Designing a minibinder against a FUS5-like esterase

The starting design is an 82-residue minibinder that lays a strand alongside a strand of its target, with helices packing on either side. The target is a FUS5-like esterase from rosids, possibly just one domain of it. All the complexes are computed models, and the binding outcomes are predicted from them rather than measured.

Target sequence: MLGSQLRSRKPRILCLHGFRTSGEILKKMMGKWPDAVLEKFDFDFPDALFPAKGKSDIEGLYDPPYYEWYQVNKVECFNFEECIAYIEDYMIKHGPFDGLLGFSQVK

Starting design: MKLPPKVKKALSAKNPEEALEKALEVIEKLDEDDKFVVIGSDPDKLPELDDDLLFDPEYQPYRLIYELAKRNKKIKPIIAIN

Predicted starting complex, target first:
Amino acid sequence: MLGSQLRSRKPRILCLHGFRTSGEILKKMMGKWPDAVLEKFDFDFPDALFPAKGKSDIEGLYDPPYYEWYQVNKVECFNFEECIAYIEDYMIKHGPFDGLLGFSQVK
Amino acid sequence: MKLPPKVKKALSAKNPEEALEKALEVIEKLDEDDKFVVIGSDPDKLPELDDDLLFDPEYQPYRLIYELAKRNKKIKPIIAIN
Repeated sequence: MLGSQLRSRKPRILCLHGFRTSGEILKKMMGKWPDAVLEKFDFDFPDALFPAKGKSDIEGLYDPPYYEWYQVNKVECFNFEECIAYIEDYMIKHGPFDGLLGFSQVK
Repeated sequence: MKLPPKVKKALSAKNPEEALEKALEVIEKLDEDDKFVVIGSDPDKLPELDDDLLFDPEYQPYRLIYELAKRNKKIKPIIAIN
């Protein structure tokens, strides 16, 4: 399309960090990707609401603070609905967002 | 494991960088209000995207994206990383 270069803004992407990490840590991890790709987007890196309640797997590699989106044990999940509401409200207040990206180091 | 139908429509990417490149191509074709989703792991390697993933903390971002897309029809899972 001849008019495609007339678009005025980069796509805005909401980025959800991994368990007991942070928005800053995800930003640093993604910062190792090619600049030619990264510079085409407007990324936003919120921290989850809750401070980590235990050790993080990346302790010693990346600096605290660390956060978690919601808490679980074997039989219960805590704060899941509050987490969803937080993210939905965040998207309203800091949007518009064109996309979402989820990243976690699954071993 | 089976992803929900909205997630199964995702394009494949080999890595997050390729996923973002594909997102640029897709953005031109989306309805104005639609949002794309980049899923950061191979859908064939994930457990069921259901209550079991709720209890696995390493899947939190993916479980949240699934739930957000379930509740908001404007969030469409378009790209999955394999």

The binder's F36 and V38 form backbone hydrogen bonds with the target's D98, L100 and G102. Its second helix rests P16, L20, L24 and I27 on a surface that includes target W33, F41 and P11. Its fourth helix sets L64 and L68 against a hydrophobic patch around target I84 and I87, while R71 forms a salt bridge with target E81. Each step makes replacements in the binder, starting from the best design so far.

What happens with I27M and L64E?

Result: The variant is a far poorer predicted binder and is dropped. No reliable pose emerges. Binder I27 touches target P11 in the starting design, while L64 nestles among target W69, Y70, F80, C83, I84 and I87. Burying a charged glutamate there is the likelier problem, though the replacements are not tested separately.

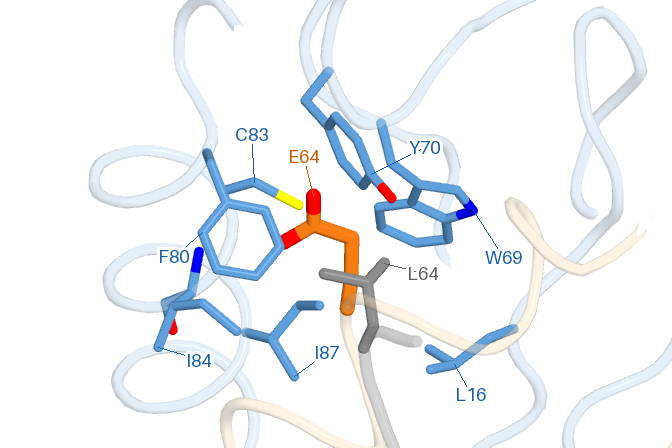
L64E is laid onto the earlier pose near target W69, F80 and I87, with the old side chain gray, the new one orange and target residues blue. Throughout, dashed lines are the polar contacts of just the one model drawn; the text counts only contacts that most of the models share.

How do E28V, F36L and L53K fare?

Result: Predicted binding is about the same, and they are not kept. Binder positions 28 and 53 have little contact before or after. L36 loses the phenylalanine's backbone bonds and its packing against target I13, but the binder shifts and the leucine meets target W33 and F103, which may compensate.

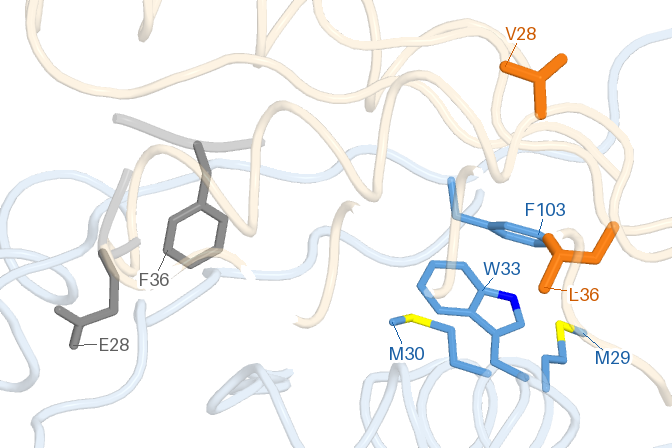
F36L and E28V are shown with target M30, W33 and F103, the old binder laid onto the new pose.

What if two prolines become aromatic, with P16W and P61F?

Result: The pair is predicted to weaken binding and is discarded. Binder W16 loses the proline's contact with target W33. F61 reaches beyond target L16 and G102 to residues including H17, W69 and F103, but the pose moves and backbone bonds to target D98 and L100 disappear. The added bulk may gain local packing at the expense of strand pairing.

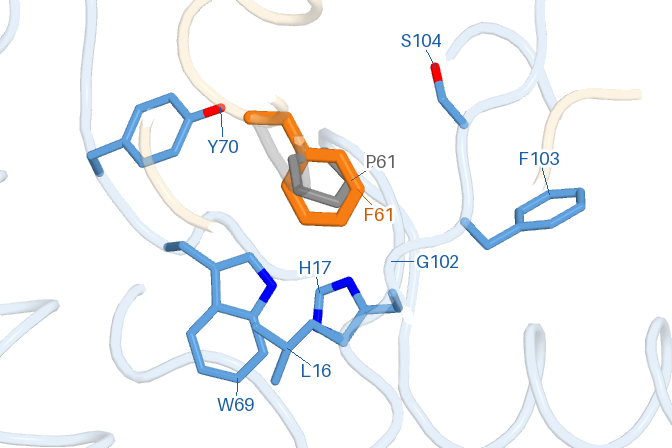
P61F is shown with target L16, H17, W69 and F103.

What do E58P and L68R do?

Result: They make a much poorer predicted binder, with no dependable pose, and are left behind. Removing binder E58 might relieve repulsion from target D57, but proline constrains a backbone that had bonded to target S104. Arginine puts a charge where leucine had packed against target I84, I87, E88 and L100. Either could be responsible.

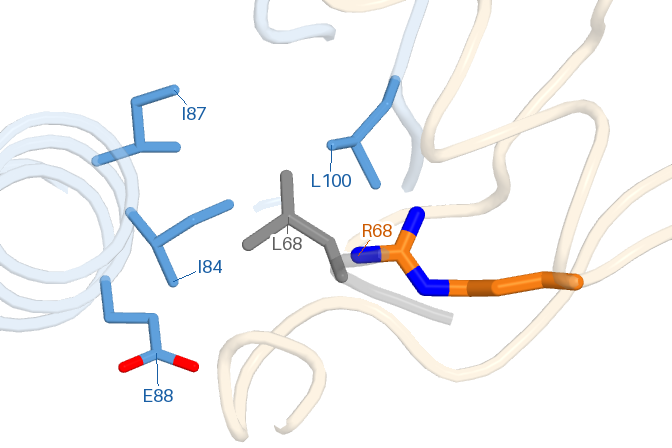
L68R is laid onto the earlier pose beside target I84, I87, E88 and L100.

How does the interface respond to L20F and F36Y?

Result: Predicted binding holds level, so the starting design stays. In a shifted pose, binder F20 keeps target F41 but trades W33, V37 and F43 for P11 and I13. Binder Y36 gives up its strand pairing and hydrogen-bonds to target W33. The larger side chains seem to rearrange the fit without improving it.

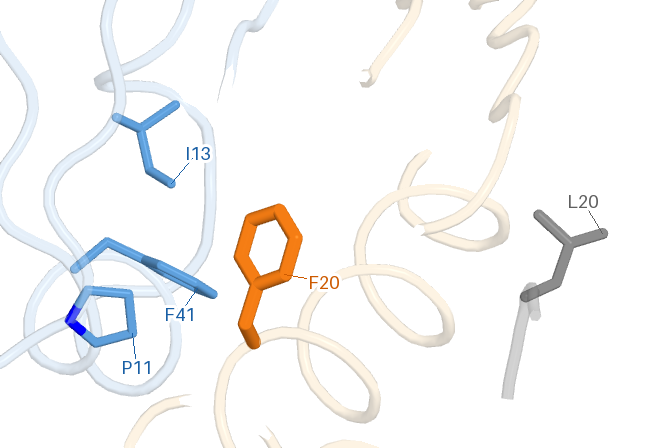
L20F is shown with target P11, I13 and F41, the old binder laid onto the new pose.

What about two leucines, P61L and E67L?

Result: The variant is a comparable predicted binder and is not adopted. Binder L61 adds target H17 and F103 to the proline's contacts, while L67 keeps target F80 but loses I84. Binder L54 and F55 also lose some packing, so gains and losses may cancel.

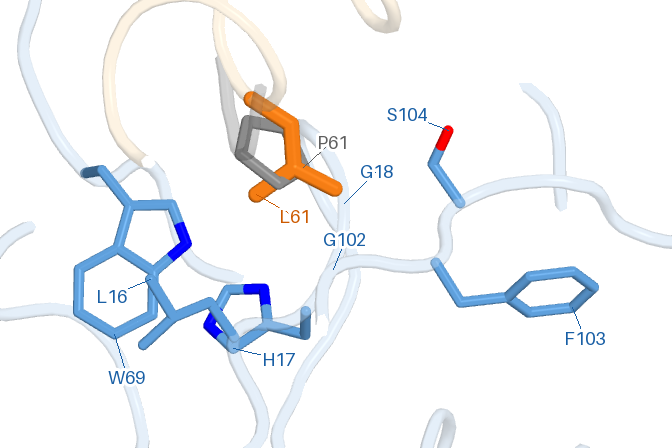
P61L is shown with target L16, H17, G102 and F103.

Where do I27L, L53T and L68E lead?

Result: They are predicted to weaken binding greatly and are rejected. The binder cannot be placed with confidence. I27L is conservative and binder L53 only grazes target Y70, so suspicion falls on L68E, which puts a negative charge on a hydrophobic patch beside target E88. Both charges tried at binder position 68 accompany large losses, suggesting that it needs a nonpolar side chain.

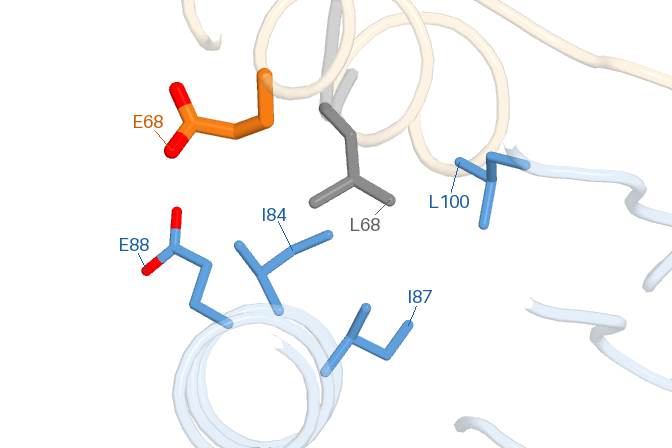
L68E is shown with target I84, I87, E88 and L100.

What if charges are preserved, as in E17D and R71K?

Result: Predicted binding barely changes, and the starting design remains. The shorter binder D17 no longer reaches target W33 and P34. As the pose shifts, K71 forms a salt bridge with target E88, replacing the arginine's bridge to E81 and packing on I84. Either acidic partner appears workable.

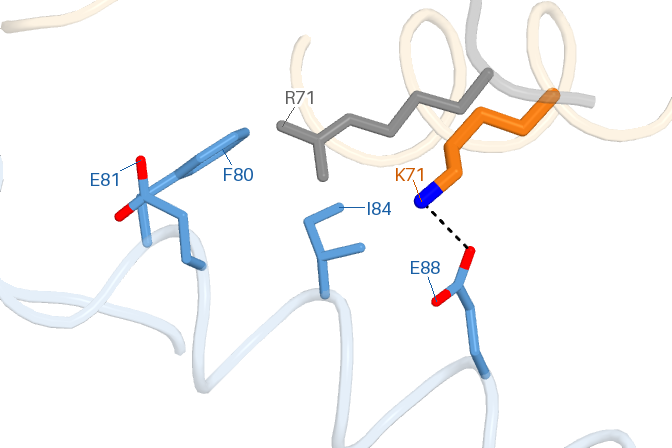
R71K is shown with target E81, I84 and E88.

What comes of P16L, D34E and D42N?

Result: This is a better predicted binder and becomes the best design so far. Binder L16 keeps target W33 and adds M30, two hydrophobic partners well suited to leucine. Binder E34 only brushes target D98, as the aspartate did, and N42 comes just within reach of target V106. The leucine is the most plausible contributor, but this step does not isolate it.

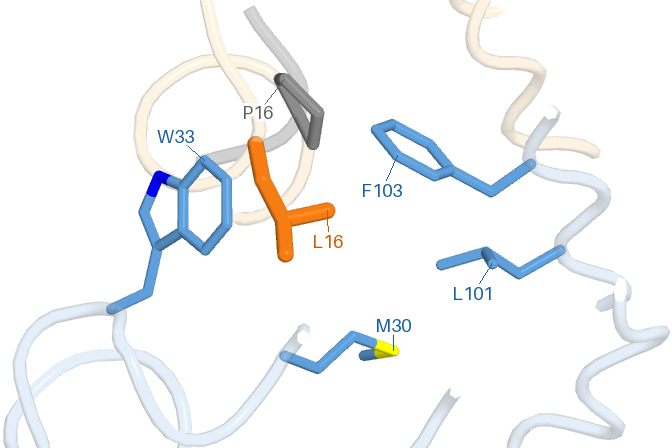
P16L is shown with target M30, W33 and F103.

On that design, what do E21D and K35S do?

Result: They are predicted to weaken binding and are not retained. Binder position 21 stays at the margin of the interface. S35 still touches target D98 but loses the lysine's hydrogen bond to the backbone of target F97, and binder I81 loses target F103. Serine may be too short here, although E21D could also contribute.

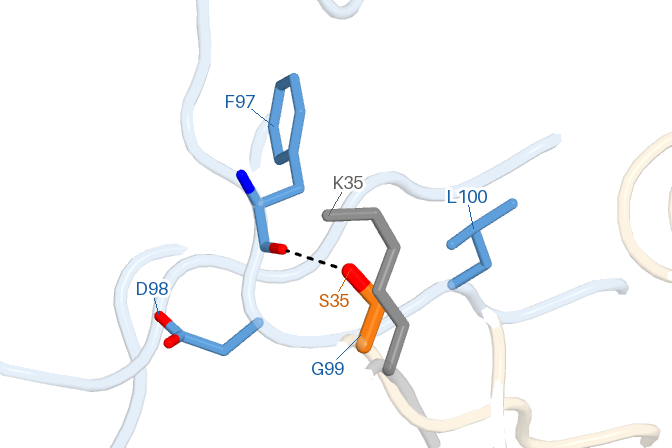
K35S is shown with target F97, D98 and G99.

How about L24Y, V37Y and I39L?

Result: The variant is a poorer predicted binder and is set aside. Binder L24 had packed against target K40 and F41, binder V37 against target L100, and binder I39 lightly against target G102. None of their successors holds a steady contact, and the shifted pose pulls binder L16 off target M30 and W33. The tyrosines may be too bulky for the original fit.

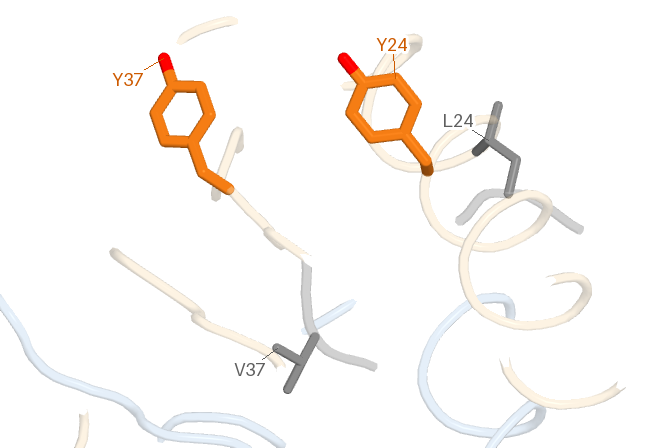
L24Y and V37Y are shown with the old binder laid onto the new pose and no target residue close enough to draw.

What follows from I27Y and Y62V?

Result: The pair is predicted to strengthen binding and is carried forward in the best design so far. Binder Y27 keeps target P11, adds R7 and D98, and hydrogen-bonds to the backbone of target R9. A ring bearing a hydroxyl plausibly suits this polar edge. The smaller binder V62 retains target F103 and S104, while binder L24 and F36 gain contact with target P11. The credit cannot be divided between the two replacements.

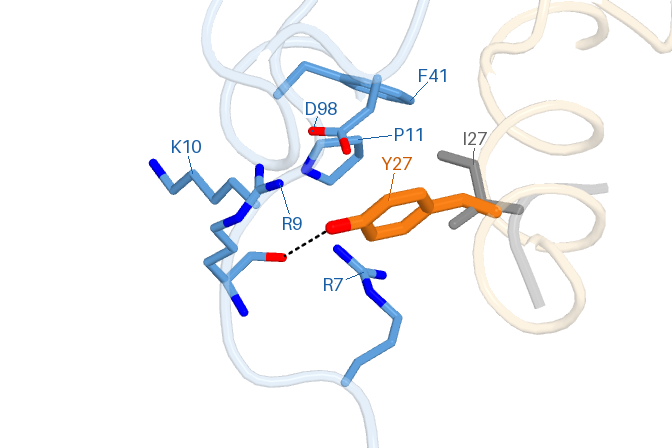
I27Y is shown with target R7, R9, P11 and D98.

What is the effect of P4K and K35L?

Result: Predicted binding is essentially unchanged, and neither is kept. Binder position 4 makes no lasting contact either way. L35 loses the hydrogen bond to target F97 but keeps packing against F97 and D98 and adds G99. That bond seems dispensable when the packing is maintained.

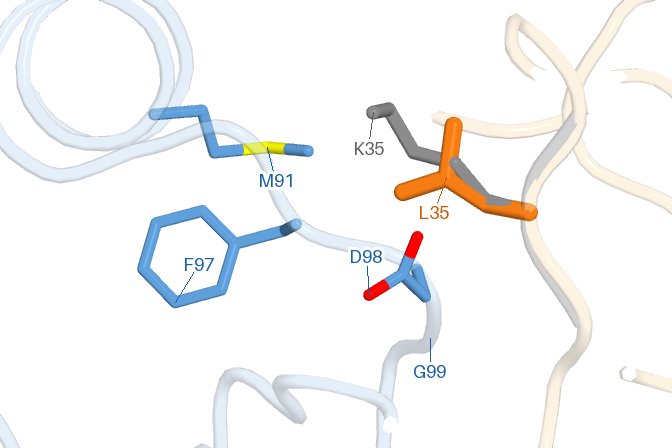
K35L is shown with target F97, D98 and G99.

How do G40A and L68I turn out?

Result: They give a poorer predicted binder and are dropped. Binder A40 keeps the glycine's strand pairing with target G102 and S104 and touches F103, but loses another hydrogen bond to S104. Binder I68 keeps target I84 and I87 while exchanging E88 for L100. Elsewhere, binder P61 loses target H17 and binder I81 loses target F103, so the alanine's methyl group may disturb nearby packing.

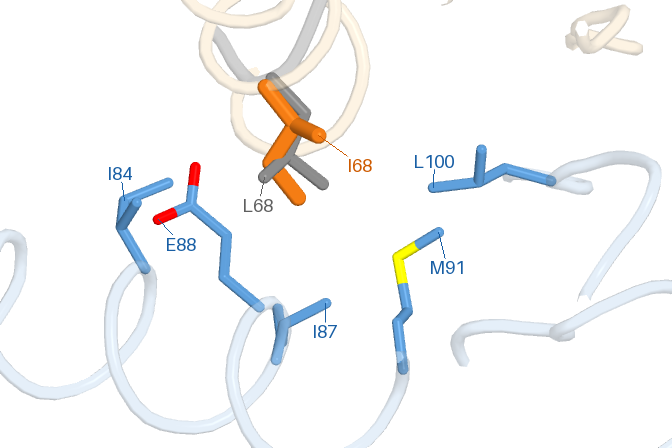
L68I is shown with target I84, I87, E88 and L100.

And if G40A comes with P4K and K35L?

Result: This step is predicted to weaken binding and is discarded. Because P4K and K35L together were neutral, and make the same contacts here, the comparison points to G40A. Again the extra bond to target S104 goes, along with the contacts of binder P61 with target H17 and binder I81 with target F103. Glycine probably fits because it leaves room.

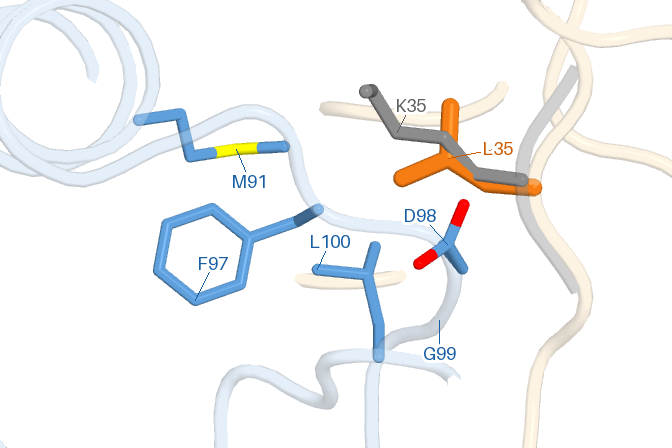
K35L is shown with target M91, F97, D98 and L100.

What happens when K35L comes with V38I and S41G?

Result: Predicted binding stays about level, and the best design so far stands. Binder L35 packs as in the previous step. I38 preserves the valine's backbone bonds to target L100 and G102 and its contact with L101, while binder position 41 still only skims target S104. Isoleucine, like valine, favors strands, which may explain the tolerance.

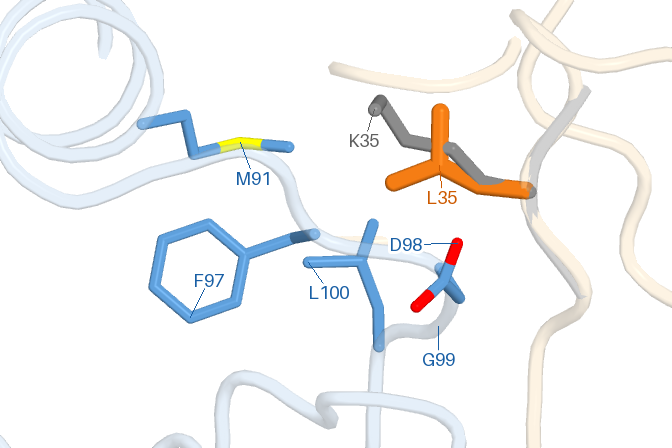
K35L is shown with target F97, D98, G99 and L100.

What do E21Q, K35H and E67R bring?

Result: The variant is a poorer predicted binder and is not kept. Binder Q21 still grazes target V37, and H35 keeps the hydrogen bond to target F97 but loses packing against it. Binder R67 stays on target F80 and I84 and forms a salt bridge with E81, while binder R71 switches to target E88. The contacts do not clearly explain the loss.

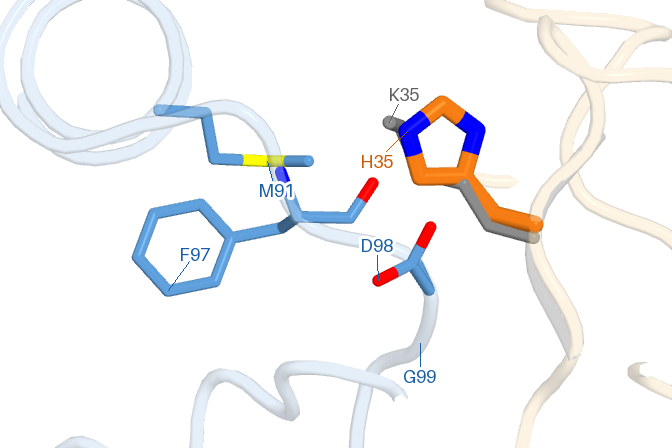
K35H is shown with target F97, D98 and G99.

The best design overall carries P16L, I27Y, D34E, D42N and Y62V. It is a far better predicted binder than the starting design, and its interface is modeled with confidence.

Final design: MKLPPKVKKALSAKNLEEALEKALEVYEKLDEDEKFVVIGSNPDKLPELDDDLLFDPEYQPVRLIYELAKRNKKIKPIIAIN

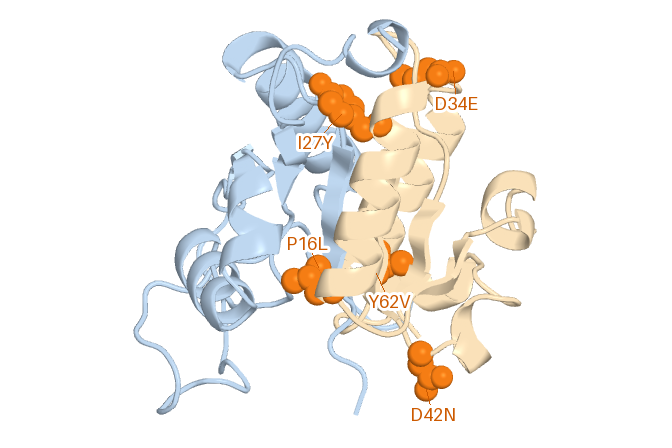
The final complex shows the target in pale blue and the binder in pale orange, with side chains that differ from the start as orange spheres.

What, then, does this target want? The predictions favor a binder strand that pairs through F36, V38 and G40 with the target backbone from D98 to S104, flanked by hydrophobic packing. On one side, binder L64 and L68 cover the patch around target I84 and I87, with a positive residue at binder position 71 reaching a nearby glutamate. On the other, binder L16, L20 and L24 cover target M30, W33, V37 and F41. Tyrosine at binder position 27 and valine at 62 are favored as a pair, and position 35 accepts lysine or leucine.

The predictions argue against charge at binder positions 64 and 68, and against even alanine at 40. Less certainly, since these replacements come in groups, they also disfavor large aromatic side chains at binder positions 16, 24, 37 and 61, which accompany shifted poses and the loss of established contacts.